User: The target is sporulation protein YqfC from Halobacteroidaceae: MSQDREFIEELKNKFAELFEMPKDTVLDAPRISMVGNMELTLENHRGIIEYTEDQVRIRINSGQVVISGAELIIADLTKQTVNIKGQIIDISFKF
The starting binder is a nanobody, numbered sequentially along its chain: EVQLVESGGGVVQPGGSLRLSCVASRIDISDLDMAWYRQTPGNQRDWLATITSKDDIEYADSVKGRFTVSRDNAKNTVYLQMNSLRPEDTALYYCRDILEKYWGQGTLVTVSS

Here is the predicted structure of the unmutated complex.
């Protein structure tokens, strides 16, 4: 059991290299949480691409998250977290 | 107090090319994420392209392959190179820092045969 743990970690690293999958991609997935349709938090973003009252477009490691609605504002923005408030109508992903 | 001025628009035939410029003053674009938009009468502004402060670039599907965004931080300028222009590209073109809520006057591009 415990000795297999070290082997499994080595195997995961080899699989990541064999499939050309960066380790950070697996650990750096975007996480969305919402309070109703009025507030959305996206963690592990890669930057804001577009921001208007009707649409916020956010880069993630696998593509984009597009948030559509009305009276949208970015209420907080850090390197890894964006908080959006307003009337959220649609959330879509573009790969 | 105008911080961003678009220019370079004009009248071209289909298939032609134009290069738009967006010159910033009193702000330093090197730390800003800059975007181009366009607008036709009676419609919302459409996002076209973004170039980040780290020179990562995203394009809207409608212009990918035909338009190229770039920046020259030494000249405090963002460019939009538009190739293979079509009549549907006729619009007012705007640049801005994506976090700003104000729009400039834009520069008019007319593509007609």
């Amino acid at each position: 059991m415990s000795q297999d743990r070290e082997f499994i970690e080595e195997l995961k690293n080899k699989f990541a290299e064999l499939f050309e999958m960066p380790k950070d991609t697996v650990l750096d997935a975007p996480r969305i949480s919402m309070v109703g349709n009025m507030e959305l938090t996206l963690e592990n973003h890669r930057g804001i691409i577009e921001y208007t009252e009707d649409q916020v477009r956010i880069r993630i490691n696998s593509g984009q998250v597009v948030i559509s609605g009305a009276e949208l504002i970015i209420a907080d923005l850090t390197k890894q977290t964006v908080n959006i408030k307003g009337q959220i109508i649609d959330i879509s992903f573009k790969f | 107090e105008v911080q961003l001025v678009e220019s370079g628009g004009g009248v071209v035939q289909p298939g032609g090319s134009l290069r738009l410029s967006c010159v910033a003053s009193r702000i330093d674009i090197s730390d800003l994420d800059m975007a181009w938009y366009r607008q036709t009468p009676g419609n919302q502004r459409d996002w076209l392209a973004t170039i980040t402060s780290k020179d990562d670039i995203e394009y809207a599907d409608s212009v990918k392959g035909r338009f190229t965004v770039s920046r020259d931080n030494a000249k405090n300028t963002v460019y939009l190179q538009m190739n293979s222009l079509r009549p549907e590209d006729t619009a007012l073109y705007y640049c801005r820092d994506i976090l700003e809520k104000y729009w400039g006057q834009g520069t008019l591009v007319t593509v007609s045969s």
Where do they meet?

Expert: Around a target strand carrying I49, E50 and Y51. The binder's framework W47 lies against target I49, E50 and R57. In CDR2, T50 hydrogen-bonds to the target's I49 backbone, while D56 and E58 form salt bridges with its R59. In CDR3, I98 touches target I48 and I49, and L99 rests on target Y51. All structures and outcomes here are computed, not measured.

User: Call the best design so far the template. Would L99→P with K101→R, both in CDR3, be a step backward?

Expert: Yes, predicted binding worsens, and the template stays. L99 covers target Y51, while K101 has no steady partner. The variant has no reliable placement, so I can only suspect that proline distorts the loop.

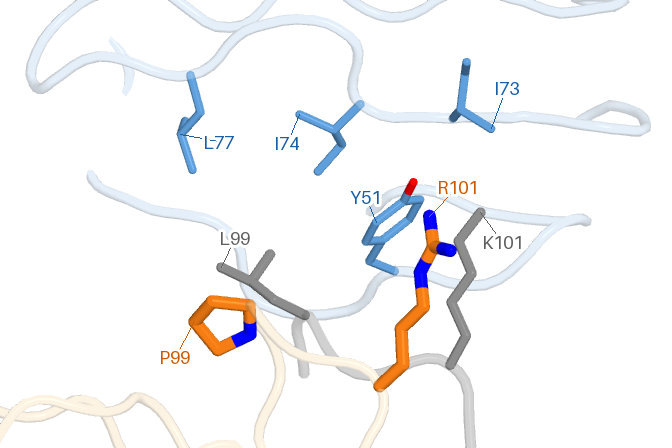
L99→P and K101→R overlaid on the template's pose near target Y51 and L77, with old side chains gray, new ones orange and target residues blue. Throughout, dashed lines are the polar contacts of just the one model drawn; the description keeps to bonds found in a majority of the models.

User: Would L99→G tighten or loosen the grip?

Expert: Loosen it, by prediction. Glycine has no side chain to lay against target Y51, a plausible cause, though the variant's position is uncertain.

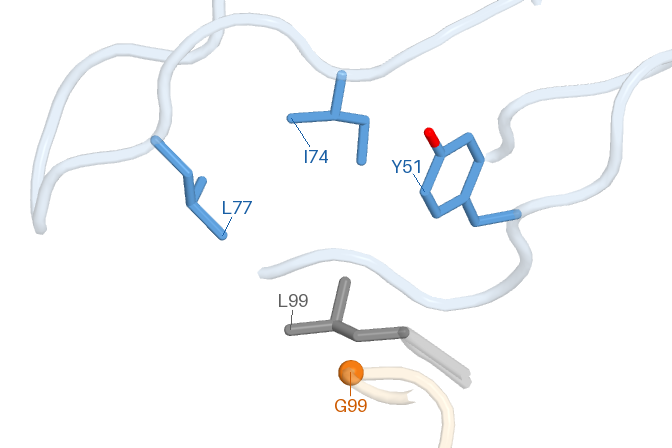
L99→G overlaid on the template's pose near target Y51, I74 and L77.

User: Does T50→F with L99→I bring stronger binding?

Expert: No, modelled binding weakens. T50 sits against target I49, where a ring may be too bulky, and isoleucine reshapes the side chain facing target Y51. Without a trustworthy pose, neither replacement can be singled out.

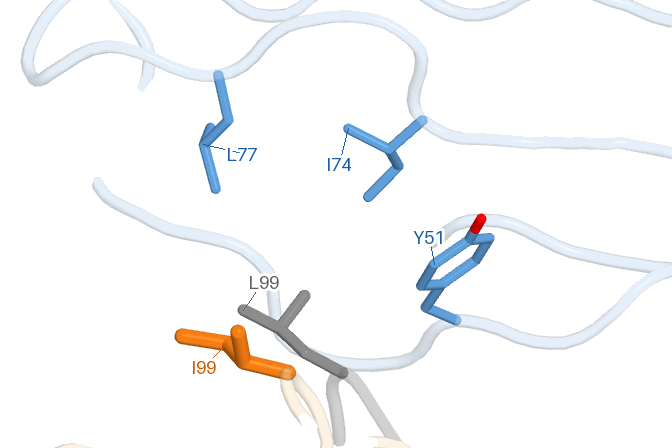
L99→I overlaid on the template's pose near target Y51, I74 and L77.

User: Do T50→V and I57→W, in CDR2, make a better binder?

Expert: No, a worse one in the predictions, again without a dependable pose. Valine keeps threonine's shape but lacks a hydroxyl to offer the target's I49 backbone. I57 only grazes target R59, but tryptophan's bulk could also matter.

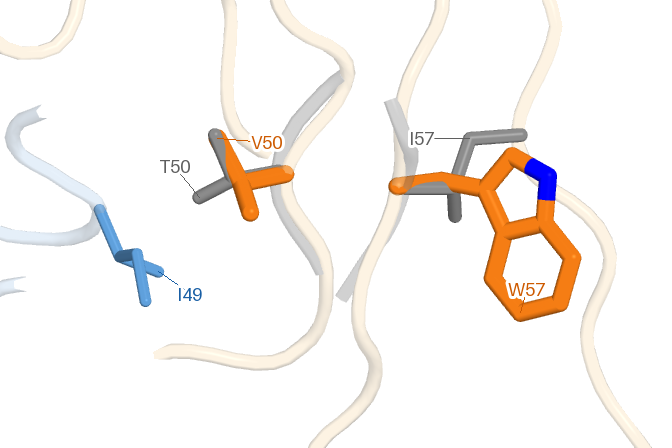
T50→V and I57→W overlaid on the template's pose near target I49.

User: Is D33→S, in CDR1, beneficial, detrimental or neutral?

Expert: Beneficial, with a large predicted gain, so it becomes the template. Aspartate hardly reaches target I48, whereas serine hydrogen-bonds to its backbone. The binder's T52 and K54 also gain bonds to the backbone of target R46 and H45, respectively, while a few contacts go, including R96's bond to target Y51. A small, neutral side chain seems to let CDR2 settle against this target loop.

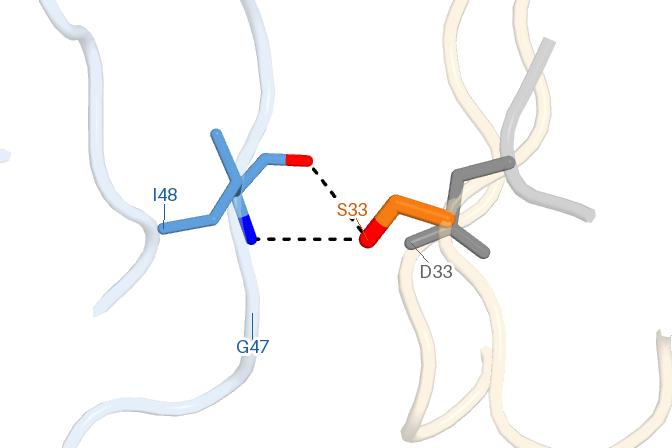
D33→S beside target G47 and I48.

User: Would K54→F with E58→I, both in CDR2, be a step backward?

Expert: No, a predicted step forward, and both carry over. At 54, backbone hydrogen bonds to target H45 and K79 give way to a ring lying against H45, R46 and K79. At 58, isoleucine gives up the salt bridge to target R59 and a bond to Q64, but nestles against I49 and R59. Even charged target residues offer hydrocarbon stems to lean on.

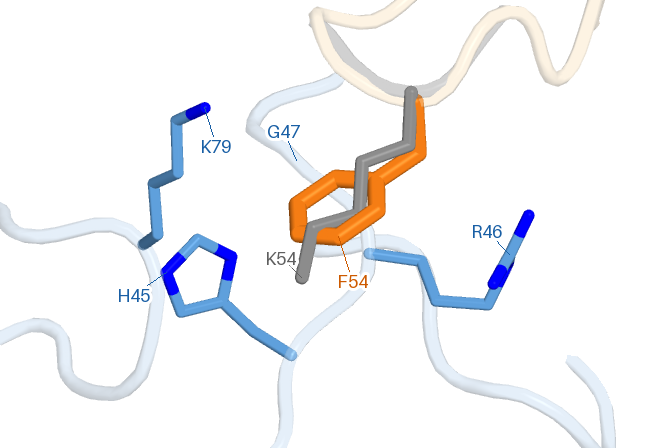
K54→F beside target H45, R46, G47 and K79.

User: Would T52→V tighten or loosen the grip?

Expert: Loosen it greatly, in the model. Valine still touches target G47 and reaches R59, but threonine's bond to the R46 backbone disappears. So do F54's contacts with target H45 and R46, and D56's salt bridge to R46. The hydroxyl appears to anchor this part of CDR2.

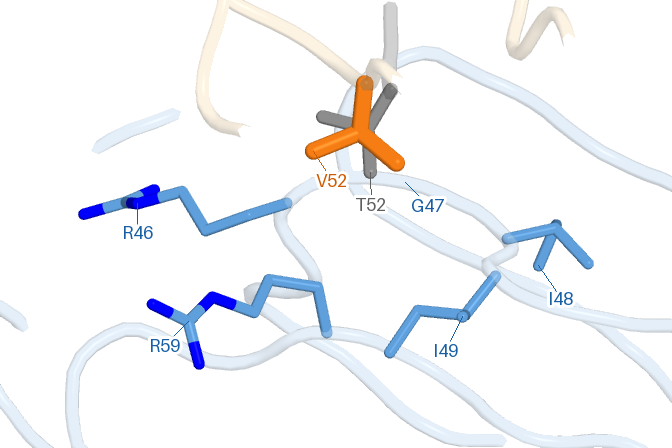
T52→V near target R46, G47 and R59.

User: Does going back with F54→K bring stronger binding?

Expert: No, predicted binding weakens sharply. Lysine touches target R46 and bonds to the K79 backbone, but loses H45 and brings positive charge to a basic patch. This suggests that phenylalanine drives the earlier paired gain.

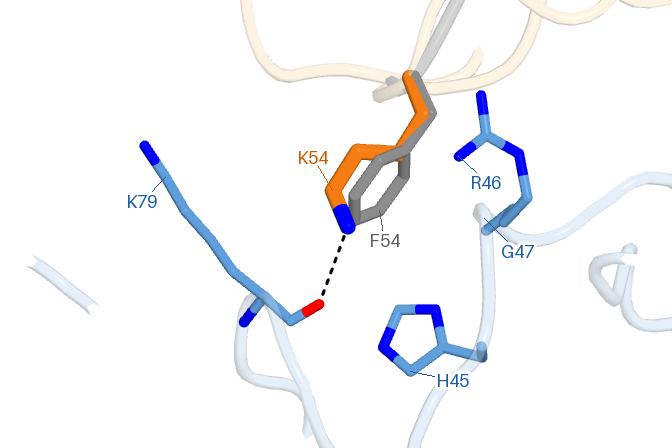
F54→K beside target H45, R46 and K79.

User: Does L99→K make a better binder?

Expert: No, a much worse one, as computed. Leucine now touches target Y51 and L77, and lysine keeps only L77. The binder's I58 also loses target R59. A charge probably suits the hydrophobic patch at 99 poorly.

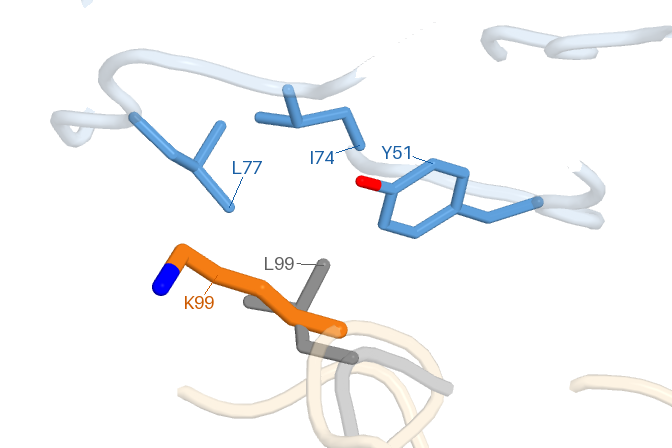
L99→K near target Y51, I74 and L77.

User: Which label fits L99→G on this template: beneficial, detrimental or neutral?

Expert: Detrimental, with a large predicted loss. Glycine merely brushes target Y51 and loses L77. With no charge added, this points to the value of leucine's own fit.

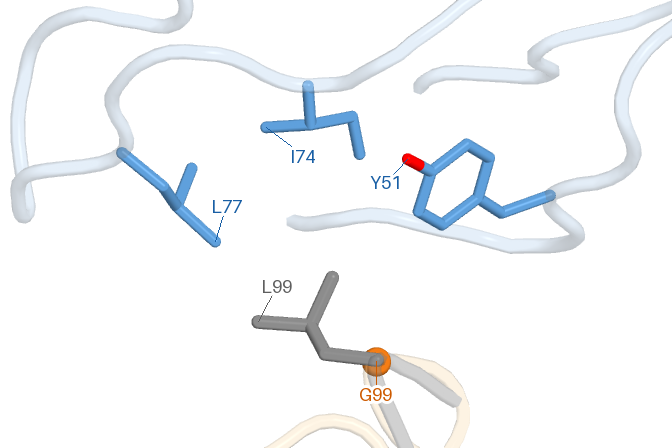
L99→G near target Y51, I74 and L77.

User: Would S33→N with I98→V be a step backward?

Expert: No, a step forward in the predictions, giving a new template. Asparagine keeps the bond to the target's I48 backbone and adds close contact with G47 and I48. Valine, though smaller, still touches target I48, I49 and E50, and the binder's L99 now reaches I48. The fit looks snugger, but the credit cannot be divided.

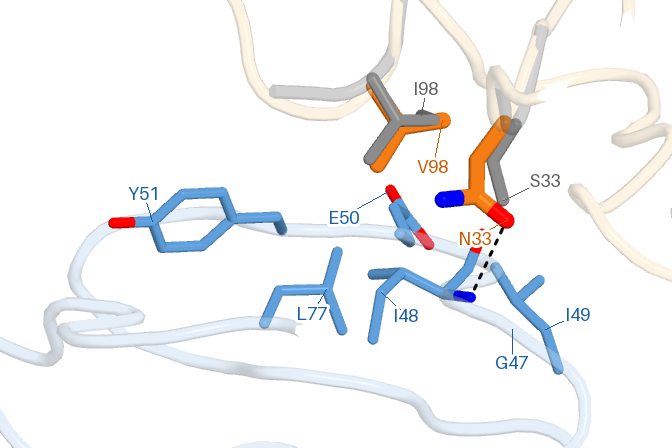
S33→N and I98→V along target G47, I48, I49 and E50.

User: Would D56→R with V98→M tighten or loosen the grip?

Expert: Loosen it severely, by prediction, leaving no credible pose. D56 pairs with target R46 and R59, so arginine would probably be repelled. Methionine might also crowd valine's place beside target I48, I49 and E50.

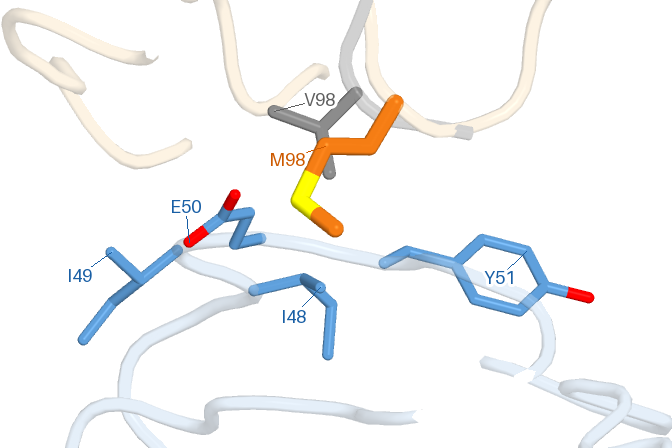
V98→M overlaid on the template's pose near target I48, I49 and E50.

User: Does T52→E bring stronger binding?

Expert: No, modelled binding is far weaker. Glutamate forms a salt bridge with target R59 but abandons the R46 backbone and G47. The binder shifts and picks up contacts elsewhere, while F54 loses target H45 and R46. A new charge pair apparently cannot replace threonine's anchor.

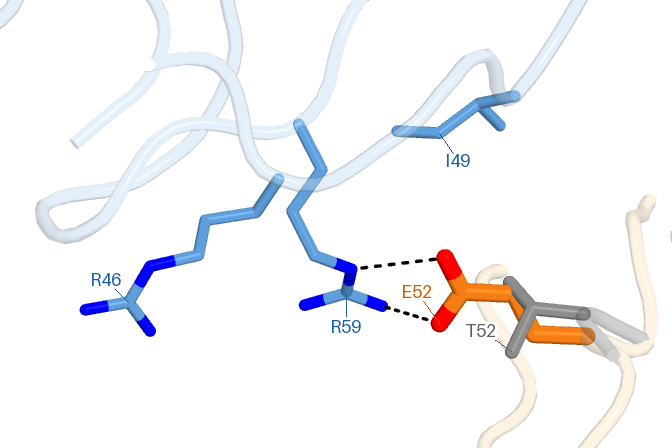
T52→E near target R46, I49 and R59, with the template laid onto the new pose.

User: Does K101→R alone make a better binder?

Expert: No, it is predicted to be about the same, so K101 stays. Lysine skims target E53, and arginine skims E53 and Y51. This suggests proline was the problem in the first variant.

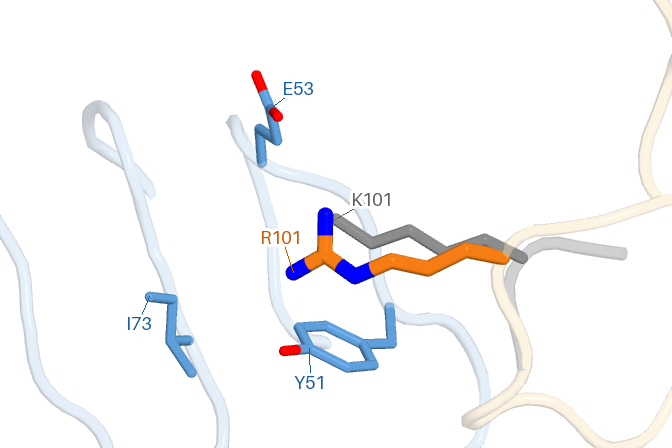
K101→R near target Y51 and E53.

User: Is N33→D with L99→I beneficial, detrimental or neutral?

Expert: Strongly detrimental, as modelled. Aspartate keeps asparagine's contacts with target G47 and I48, so those do not explain it, though its charge may be costly there. Isoleucine keeps target I48 but trades Y51 for L77. The binder's K101 reaches target Y51 instead, and F54 loses target H45.

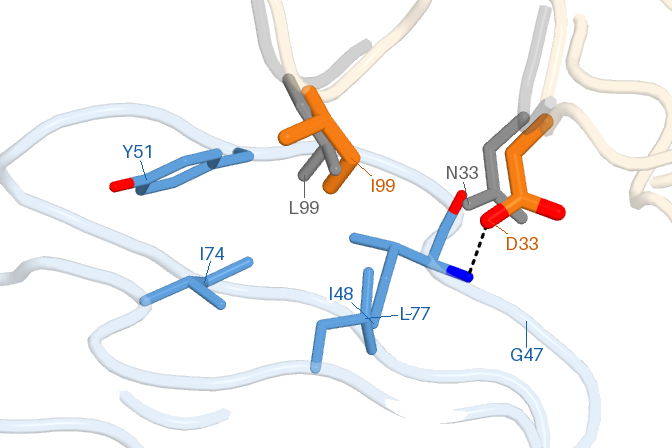
N33→D and L99→I near target G47, I48, Y51 and L77.

User: Would T50→K with R96→K be a step backward?

Expert: Yes, predicted binding worsens greatly, and the placement becomes unreliable. CDR3's R96 has no steady target partner now, so suspicion falls on putting a long, charged lysine where T50 meets target I49. R96 could still matter to the binder's own shape.

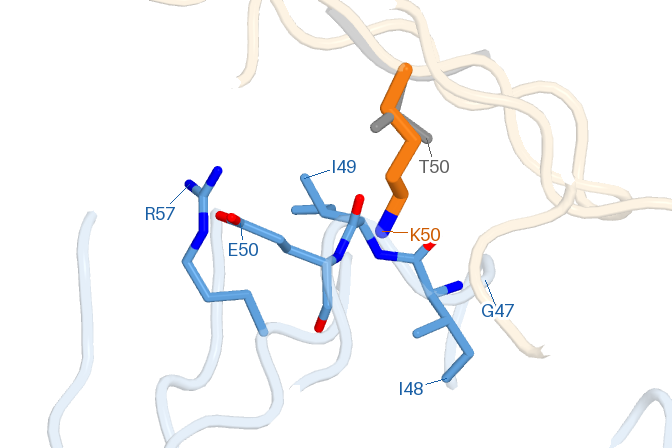
T50→K overlaid on the template's pose near target I48, I49 and E50.

User: Would N33→H with L99→I tighten or loosen the grip?

Expert: Loosen it, the predictions say. Histidine touches target G47 and I48 but loses the backbone bond, isoleucine again exchanges target Y51 for L77, and F54 trades target H45 for G47. The drop is smaller than with aspartate beside the same isoleucine, hinting that negative charge at 33 is unwelcome.

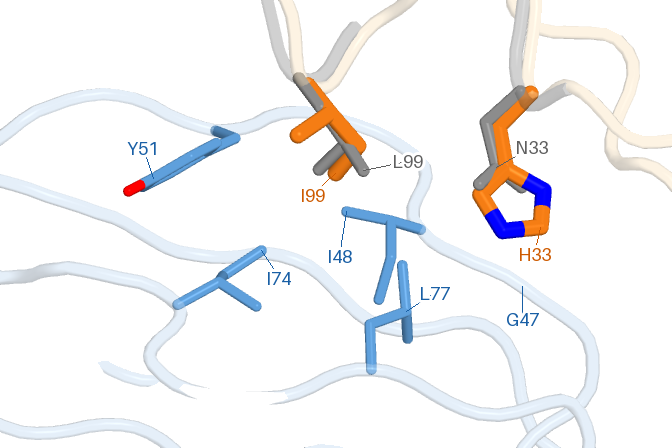
N33→H and L99→I near target G47, I48, Y51 and L77.

User: Does N33→Y with F54→L bring stronger binding?

Expert: No, computed binding weakens greatly. Tyrosine touches target I48 without the backbone bond, and leucine holds none of phenylalanine's partners. The binder shifts, and both T52 and D56 lose their bonds to target R46. Added bulk at 33, the missing ring at 54, or both could be responsible.

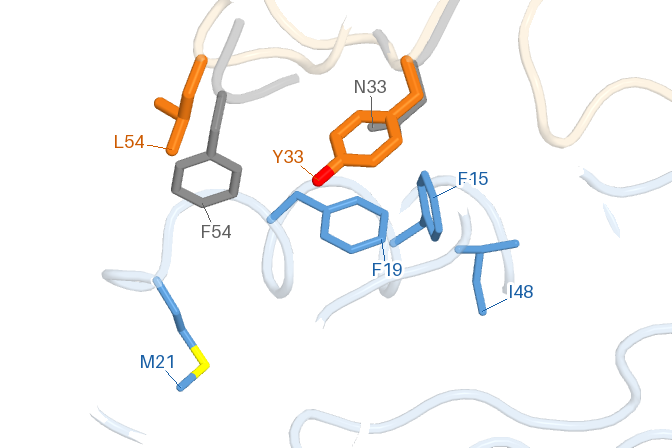
N33→Y and F54→L with target F15, F19, M21 and I48, and the template laid onto the new pose.

User: Do S53→L, in CDR2, and L99→F make a better binder?

Expert: No, a worse one, by prediction. Position 53 only brushes target G47 either way. Phenylalanine adds target I74 and L77 to I48 and Y51, but the binder's V98 loses target I49 and E50. The ring may gain its contacts by displacing its neighbor.

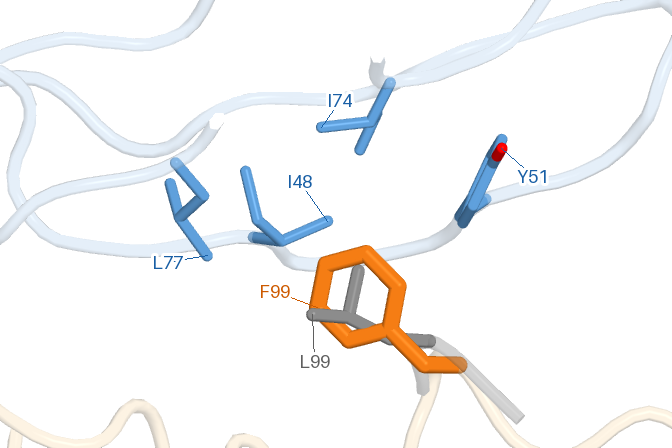
L99→F among target I48, Y51, I74 and L77.

User: Which design comes out best overall?

Expert: The one carrying D33→N, K54→F, E58→I and I98→V. It has a confidently modelled interface and is predicted to bind far better than the start: EVQLVESGGGVVQPGGSLRLSCVASRIDISDLNMAWYRQTPGNQRDWLATITSFDDIIYADSVKGRFTVSRDNAKNTVYLQMNSLRPEDTALYYCRDVLEKYWGQGTLVTVSS

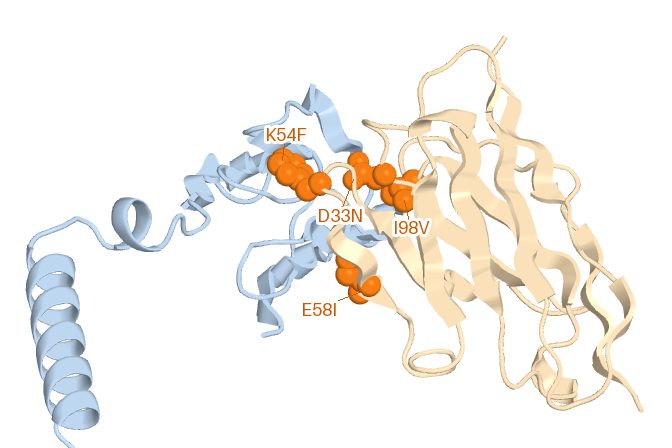
The final complex, with the target pale blue, the binder pale orange and side chains that differ from the start as orange spheres.

User: What does this target want from a binder?

Expert: The predictions favor compact, neutral hydrogen-bonding side chains along the target's backbone from R46 to I49: asparagine or serine at binder position 33, and threonine at 50 and 52. They favor phenylalanine at 54 against target H45, R46 and K79, and aspartate at 56 between target R46 and R59. The binder's W47, I58 and V98 surround target I49, and leucine at 99 covers target I48 and Y51.

They disfavor aspartate at 33, valine or glutamate at 52, lysine at 54, and glycine or lysine at 99. Replacing T50, reversing the charge at 56 and putting rings at 33 or 99 also look risky, though that evidence comes only from paired replacements.